Interviewer: How does a binder grip a patch crowded with positive charges while also fitting the largely uncharged loop beside it? The target is a DUF951 domain-containing protein from unclassified Caldilineaceae.

Its sequence: MKIHDRILVGDVVQMRKPHACGGDVWTVYRVGADIGMDCRTCGRRTMLTRRRFTHRMRRMLERGPEPPAEGQGV

The starting 74-residue minibinder: SVEITKKVARELVKIYFENGGKLSRSTLKRLIRKLLKEYGVDYDPDFEDQEEYIDYIIQWYEWAIDQYYKKKNQ

Structure prediction before any mutation:
């Protein structure tokens, strides 16, 4: 699936393991060397490597805004 | 599993309070490794490695302590 290969700020995902608050839905707030995500239930923030994030992701619930494609006017 | 995670976290919370509300992170990790070995559970396929699983268990431990103090909040 295309969404497994890309991670965008604003992505809302369901994880395979619940957070200790009981929630399993997170919003991505940072994409860099690691993926920062907010628990939608309690607001706790955590960081995962891209590899750990993709391994723990059960499904995409909502796609964040796509960054603009680079124009190819040339 | 979540069941094992909850059990280990509860045992760690007991130790935390028995030690006067103190437990270093290095001591936590040592205790978790010992408990996982005693339970015969040193791998969970939803995690990349044992270090990630240990970090997940610590999250449950910390959350349980936070909830305790919220209920006792003066």

Designer: It starts with acidic side chains facing the target's Lys17, Arg44, Arg51, Arg52 and Arg56, and aromatic rings along the target's loop from Pro18 to Cys21. All structures and binding outcomes here are computed predictions, not measurements. Each design alters the best design so far and is compared with it.

Interviewer: The binder's Trp60, on its third helix, rests against target His19 and Ala20. Does phenylalanine in its place weaken the interaction?

Designer: No, the predicted interaction tightens, and Phe60 stays. It touches the same residues, so contacts alone don't explain the gain; the smaller ring may fit more easily.

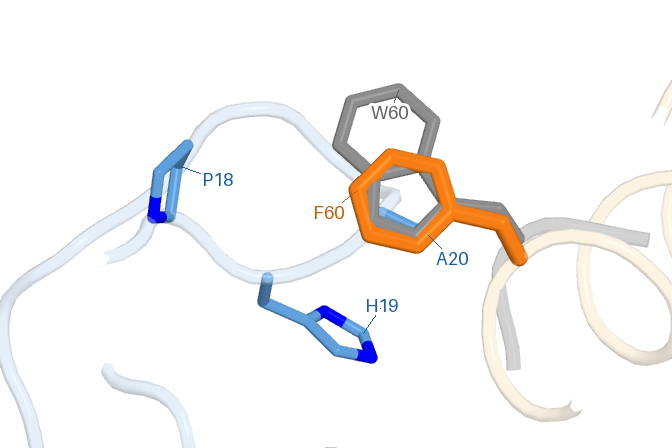
Phenylalanine (orange) in place of Trp60 (gray), near target Pro18, His19 and Ala20 (blue). The close-ups each come from a single predicted structure, whose polar contacts are dashed; only those that persist from model to model count as bonds in the text.

Interviewer: Glu52, on that helix, lies against target Arg52 and forms a salt bridge with Arg56. Would leucine be a step backward?

Designer: Yes, predicted binding worsens sharply, and no reliable bound arrangement emerges. Leucine probably leaves those arginines without a compensating charge.

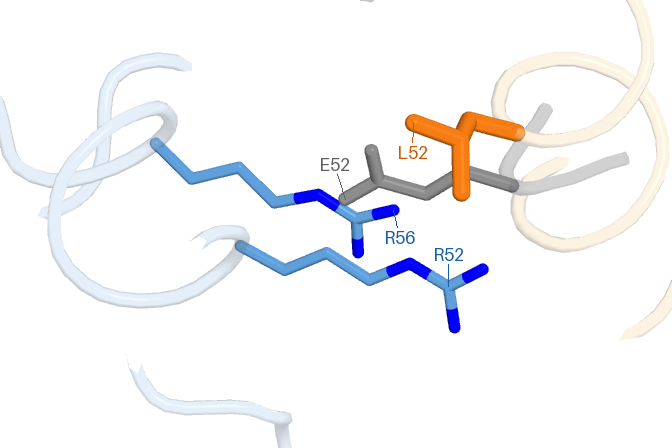
Leucine in place of Glu52, near target Arg52 and Arg56.

Interviewer: Phe47, in the binder's loop, leans on target Lys17 and Arg56. With isoleucine there, is binding tighter or looser?

Designer: Looser, by prediction. Isoleucine only grazes both. A flat ring likely suits these long, positive side chains better than a short, branched group.

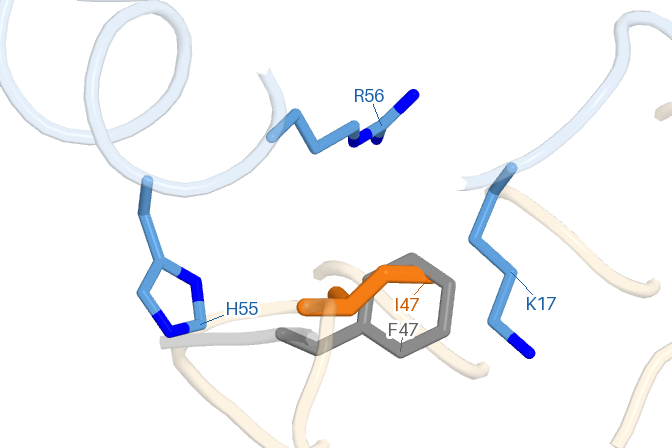
Isoleucine in place of Phe47, near target Lys17, His55 and Arg56.

Interviewer: Loop residue Pro45 hydrogen-bonds through the backbone to target His55, and helical Asp55 pairs with target Arg52. What should phenylalanine in place of Pro45 and asparagine in place of Asp55 do?

Designer: They are expected to diminish binding. The backbone bond survives, but Asn55 hardly reaches Arg52. Either the lost charge or a floppier loop could be responsible.

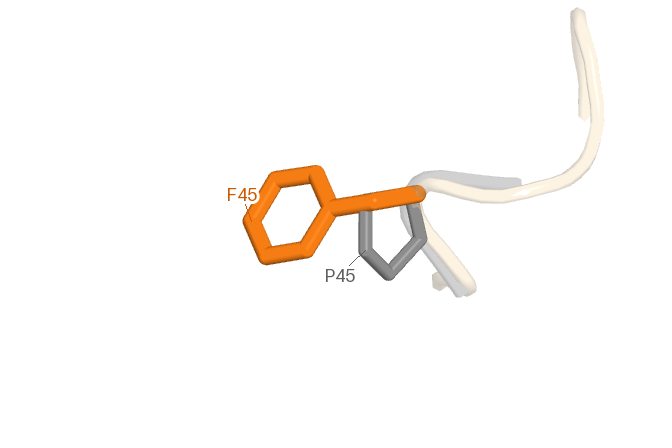
Phenylalanine in place of Pro45, with no target residue close enough to show.

Interviewer: The binder's Asp46 touches target Arg16, pairs with Lys17 and makes a backbone hydrogen bond to His55. Phe47 meets Lys17 and Arg56. Do histidine in place of Asp46 and glutamine in place of Phe47 weaken binding?

Designer: Yes, greatly, in the prediction, leaving the binder's placement uncertain. Its loop loses an acid and an aromatic ring together, so their shares can't be separated.

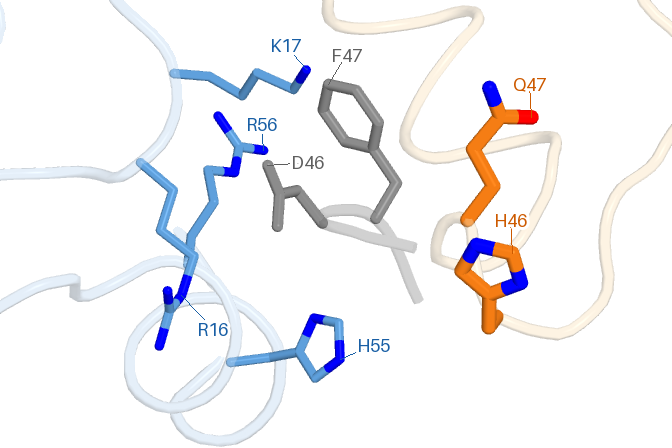
Histidine in place of Asp46 and glutamine in place of Phe47, overlaid on the earlier design's pose near target Arg16, Lys17, His55 and Arg56.

Interviewer: Tyr56, on the third helix, contacts target Lys17 and hydrogen-bonds to the backbone of Pro18. Would histidine be a setback?

Designer: Yes, a large predicted one. Histidine merely brushes Lys17, Pro18 and Arg56, probably lacking the reach of tyrosine and its hydroxyl.

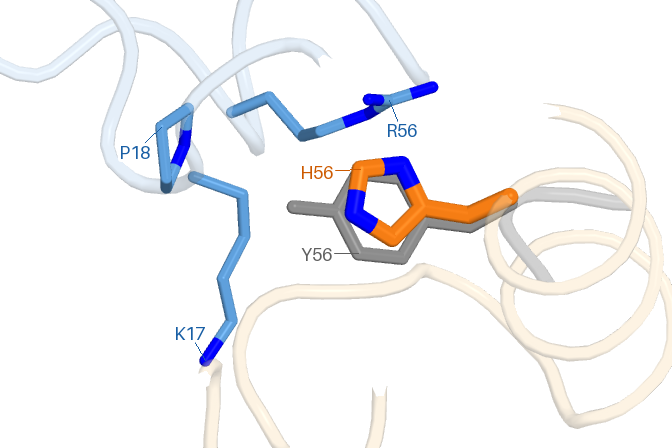
Histidine in place of Tyr56, near target Lys17, Pro18 and Arg56.

Interviewer: Ala9, on the first helix, has no steady target partner, while Trp63, on the third, covers target His19, Ala20, Cys21 and Cys42. Tighter or looser with leucine in place of Ala9 and tyrosine in place of Trp63?

Designer: Much looser, as modelled. Tyr63 keeps only Ala20 and Cys21, Leu9 finds no partner, and the binder's Val2 leaves target Pro18. The smaller ring may cost contact, or leucine may disturb the binder's own packing.

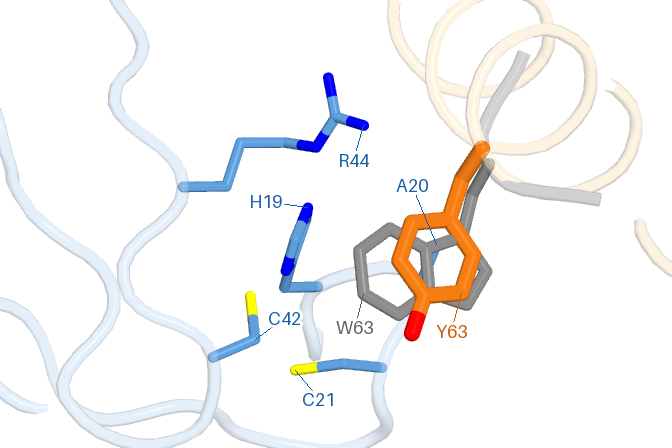
Tyrosine in place of Trp63, near target His19, Ala20, Cys21, Cys42 and Arg44.

Interviewer: A helical turn from Trp63, Gln59 hydrogen-bonds to target Thr46. What is expected from glutamate in place of Gln59, again with tyrosine in place of Trp63?

Designer: Enhanced binding is expected, and both carry forward. Glu59 lies against target His19, hydrogen-bonds to it and pairs with Arg44, while Tyr63 meets Ala20, Cys21 and Arg44. The new charge pair plausibly helps, though neither replacement is isolated here.

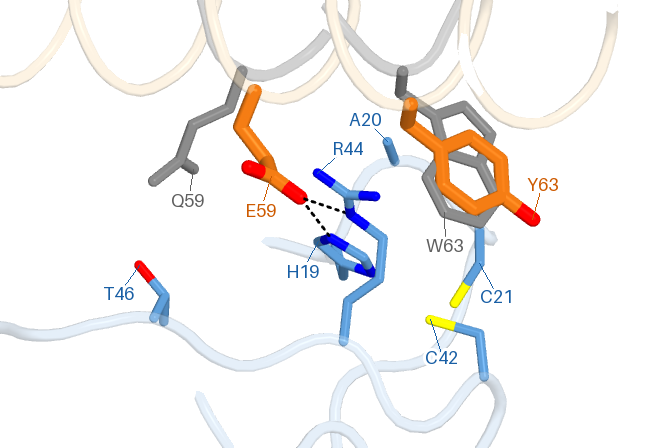
Glutamate in place of Gln59 and tyrosine in place of Trp63, near target His19, Ala20, Cys21, Arg44 and Thr46.

Interviewer: Loop residue Asp49 pairs with target Arg52, while Glu52 touches that arginine and pairs with Arg56. Do glutamate in place of Asp49 and tryptophan in place of Glu52 weaken the interaction?

Designer: Yes, the model has it weakening. Trp52 lies against target Arg51, Arg52 and His55, but Glu49 holds nothing steadily and the binder's Asp46 leaves Arg16. The added surface apparently cannot repay the lost salt bridges.

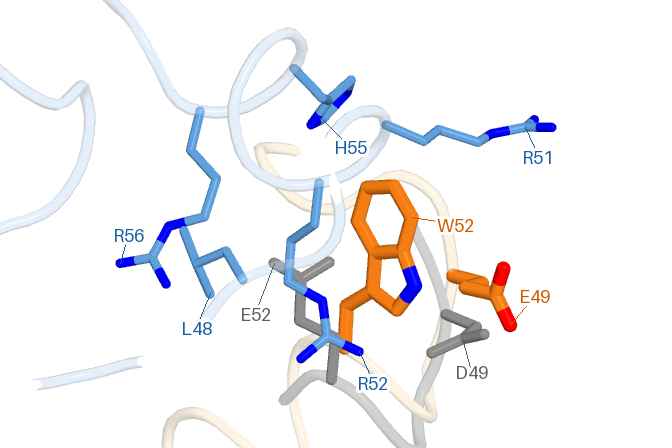
Glutamate in place of Asp49 and tryptophan in place of Glu52, near target Arg51, Arg52, His55 and Arg56.

Interviewer: The binder's Glu59 holds target His19 and Arg44. Would lysine there be a step backward?

Designer: Yes, predicted binding falls steeply. Lysine just grazes Ala20, and the binder's Tyr63 and Asp66 also lose Arg44, suggesting that the reversed charge repels it.

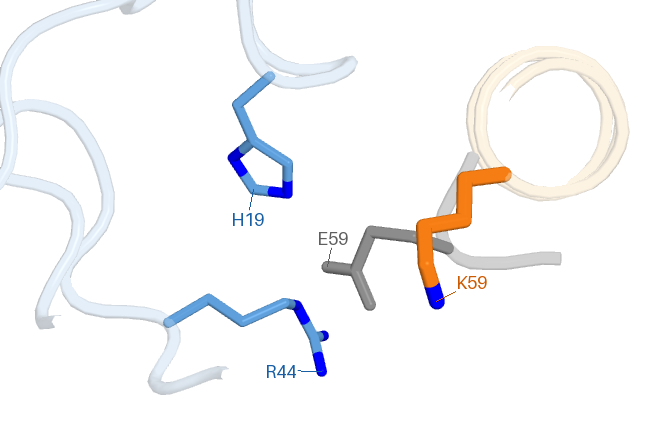
Lysine in place of Glu59, near target His19 and Arg44.

Interviewer: And arginine in place of that same Glu59: tighter or looser?

Designer: Far looser, as computed. It only skims target Ala20, Thr46 and Met47. Despite its many hydrogen-bond donors, it presumably faces the same repulsion.

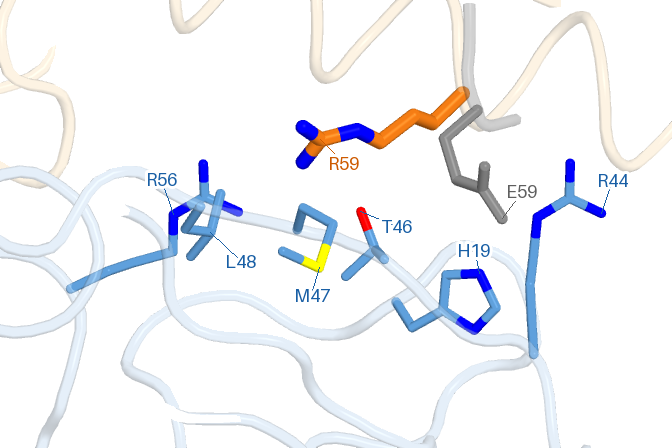
Arginine in place of Glu59, near target His19, Arg44, Thr46 and Met47.

Interviewer: Asp46 sits against target Arg16 and Lys17, and Tyr63 against Ala20, Cys21 and Arg44. What should glutamate in place of Asp46 and lysine in place of Tyr63 do?

Designer: They are expected to diminish binding severely, with no dependable docking position. Lysine near Arg44 is a plausible cause, but the longer loop acid may contribute.

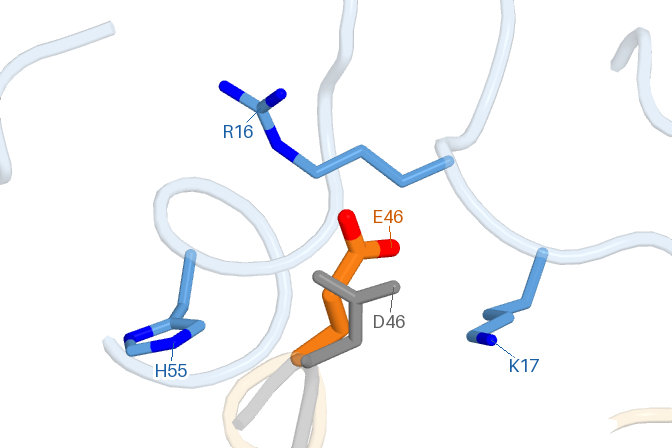
Glutamate in place of Asp46, near target Arg16, Lys17 and His55.

Interviewer: Glu52 touches target Arg52 and Arg56, pairing with only the latter. Does aspartate weaken the interaction?

Designer: No, it tightens in the prediction, so Asp52 is kept. It pairs with both arginines, and the binder's Phe47 gains a backbone hydrogen bond to target His55, although Asp49 releases Arg52. The shorter acid seems to position its charge better.

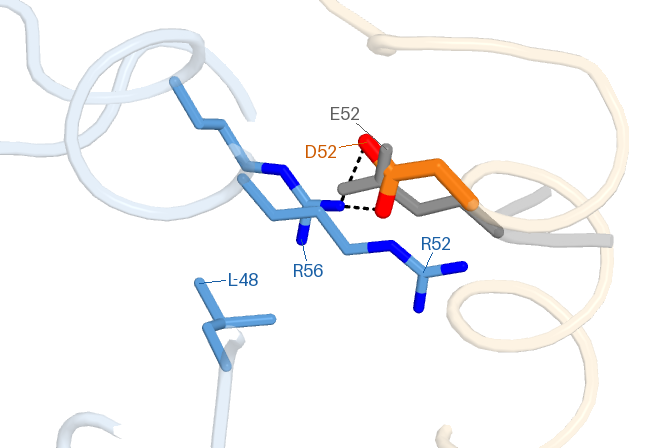
Aspartate in place of Glu52, near target Arg52 and Arg56.

Interviewer: Neighbouring Glu51 scarcely contacts target Arg52. Would aspartate there be a step backward?

Designer: No, more like standing still in predicted binding, so Glu51 remains. Aspartate is equally peripheral, which probably makes length unimportant.

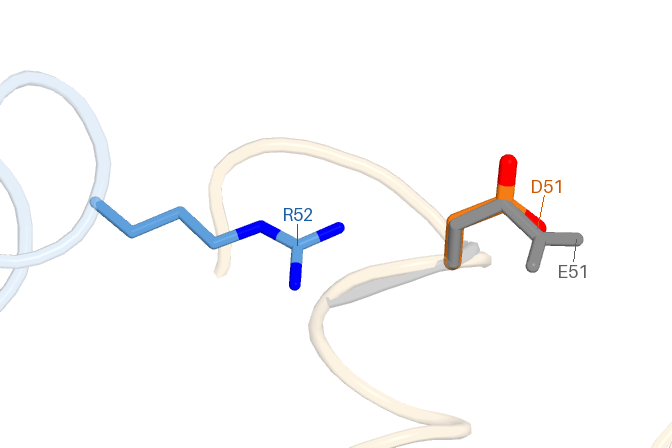
Aspartate in place of Glu51, near target Arg52.

Interviewer: Further along the helix, Glu62 pairs with target Arg44. Tighter or looser with threonine?

Designer: Neither; predicted affinity is about level, and Glu62 remains. Threonine hardly reaches Arg44, but the binder's Glu59 and Asp66 may already satisfy that charge.

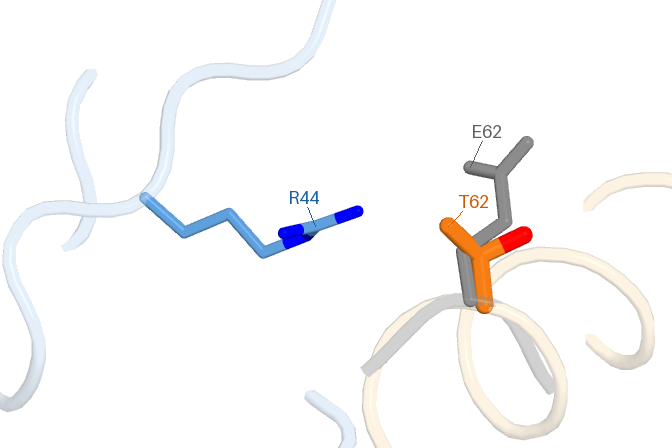
Threonine in place of Glu62, near target Arg44.

Interviewer: Asp52 bridges target Arg52 and Arg56. What is the expected effect of glycine?

Designer: Greatly diminished binding is expected. Only a backbone hydrogen bond to Arg56 is made there. The binder's Glu48 shifts from target Arg51 to His55 and Arg56, Phe47 loses its bond to His55, and Tyr56 stops resting on Pro18. Losing the charge likely unsettles the interface, and glycine may also loosen the helix.

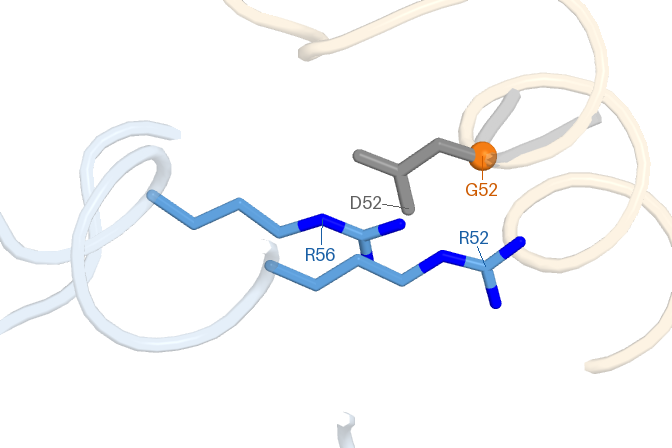
Glycine in place of Asp52, near target Arg52 and Arg56.

Interviewer: Glu59 binds target His19 and Arg44, and Phe60 touches His19 and Ala20. Do methionine in place of Glu59 and tryptophan in place of Phe60 weaken binding?

Designer: Yes, heavily, as modelled. Met59 touches His19 but forms neither hydrogen bond nor salt bridge. Trp60 keeps the ring's partners, while the binder's Tyr56 slips off Pro18. Both replacements may cost something, since tryptophan was already the less favored ring.

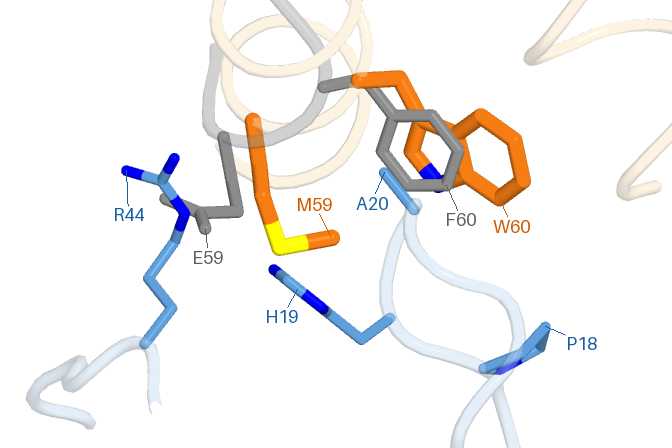
Methionine in place of Glu59 and tryptophan in place of Phe60, near target Pro18, His19, Ala20 and Arg44.

Interviewer: Which design comes out best overall?

Designer: The one combining Asp52, Glu59, Phe60 and Tyr63. It is predicted to bind far better than the start, with a confidently modelled interface.

Its sequence: SVEITKKVARELVKIYFENGGKLSRSTLKRLIRKLLKEYGVDYDPDFEDQEDYIDYIIEFYEYAIDQYYKKKNQ

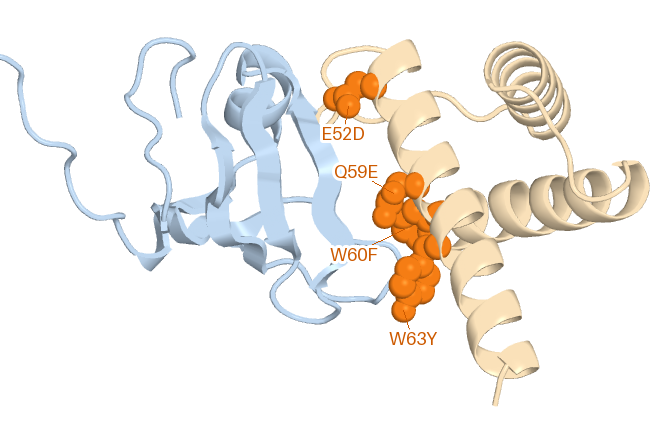
The final complex, with the target pale blue, the binder pale orange and side chains differing from the start as orange spheres.

Interviewer: What does this target want from a binder?

Designer: The predictions favor well-placed acids around an aromatic strip. Binder position 52 prefers aspartate, bridging target Arg52 and Arg56, and 59 prefers glutamate, engaging His19 and Arg44. The binder's Asp44, Asp46, Glu48, Asp55 and Asp66 add salt bridges, though none is tested alone, while 51 and 62 each tolerate a replacement.

Among the binder's rings, the predictions favor Phe47 against target Lys17 and Arg56, Tyr56 reaching Pro18's backbone, and Phe60 on His19 and Ala20. Tyr63 does well alongside Glu59. They argue against positive charges facing target Arg44, uncharged residues at binder position 52, and smaller side chains at 47 or 56.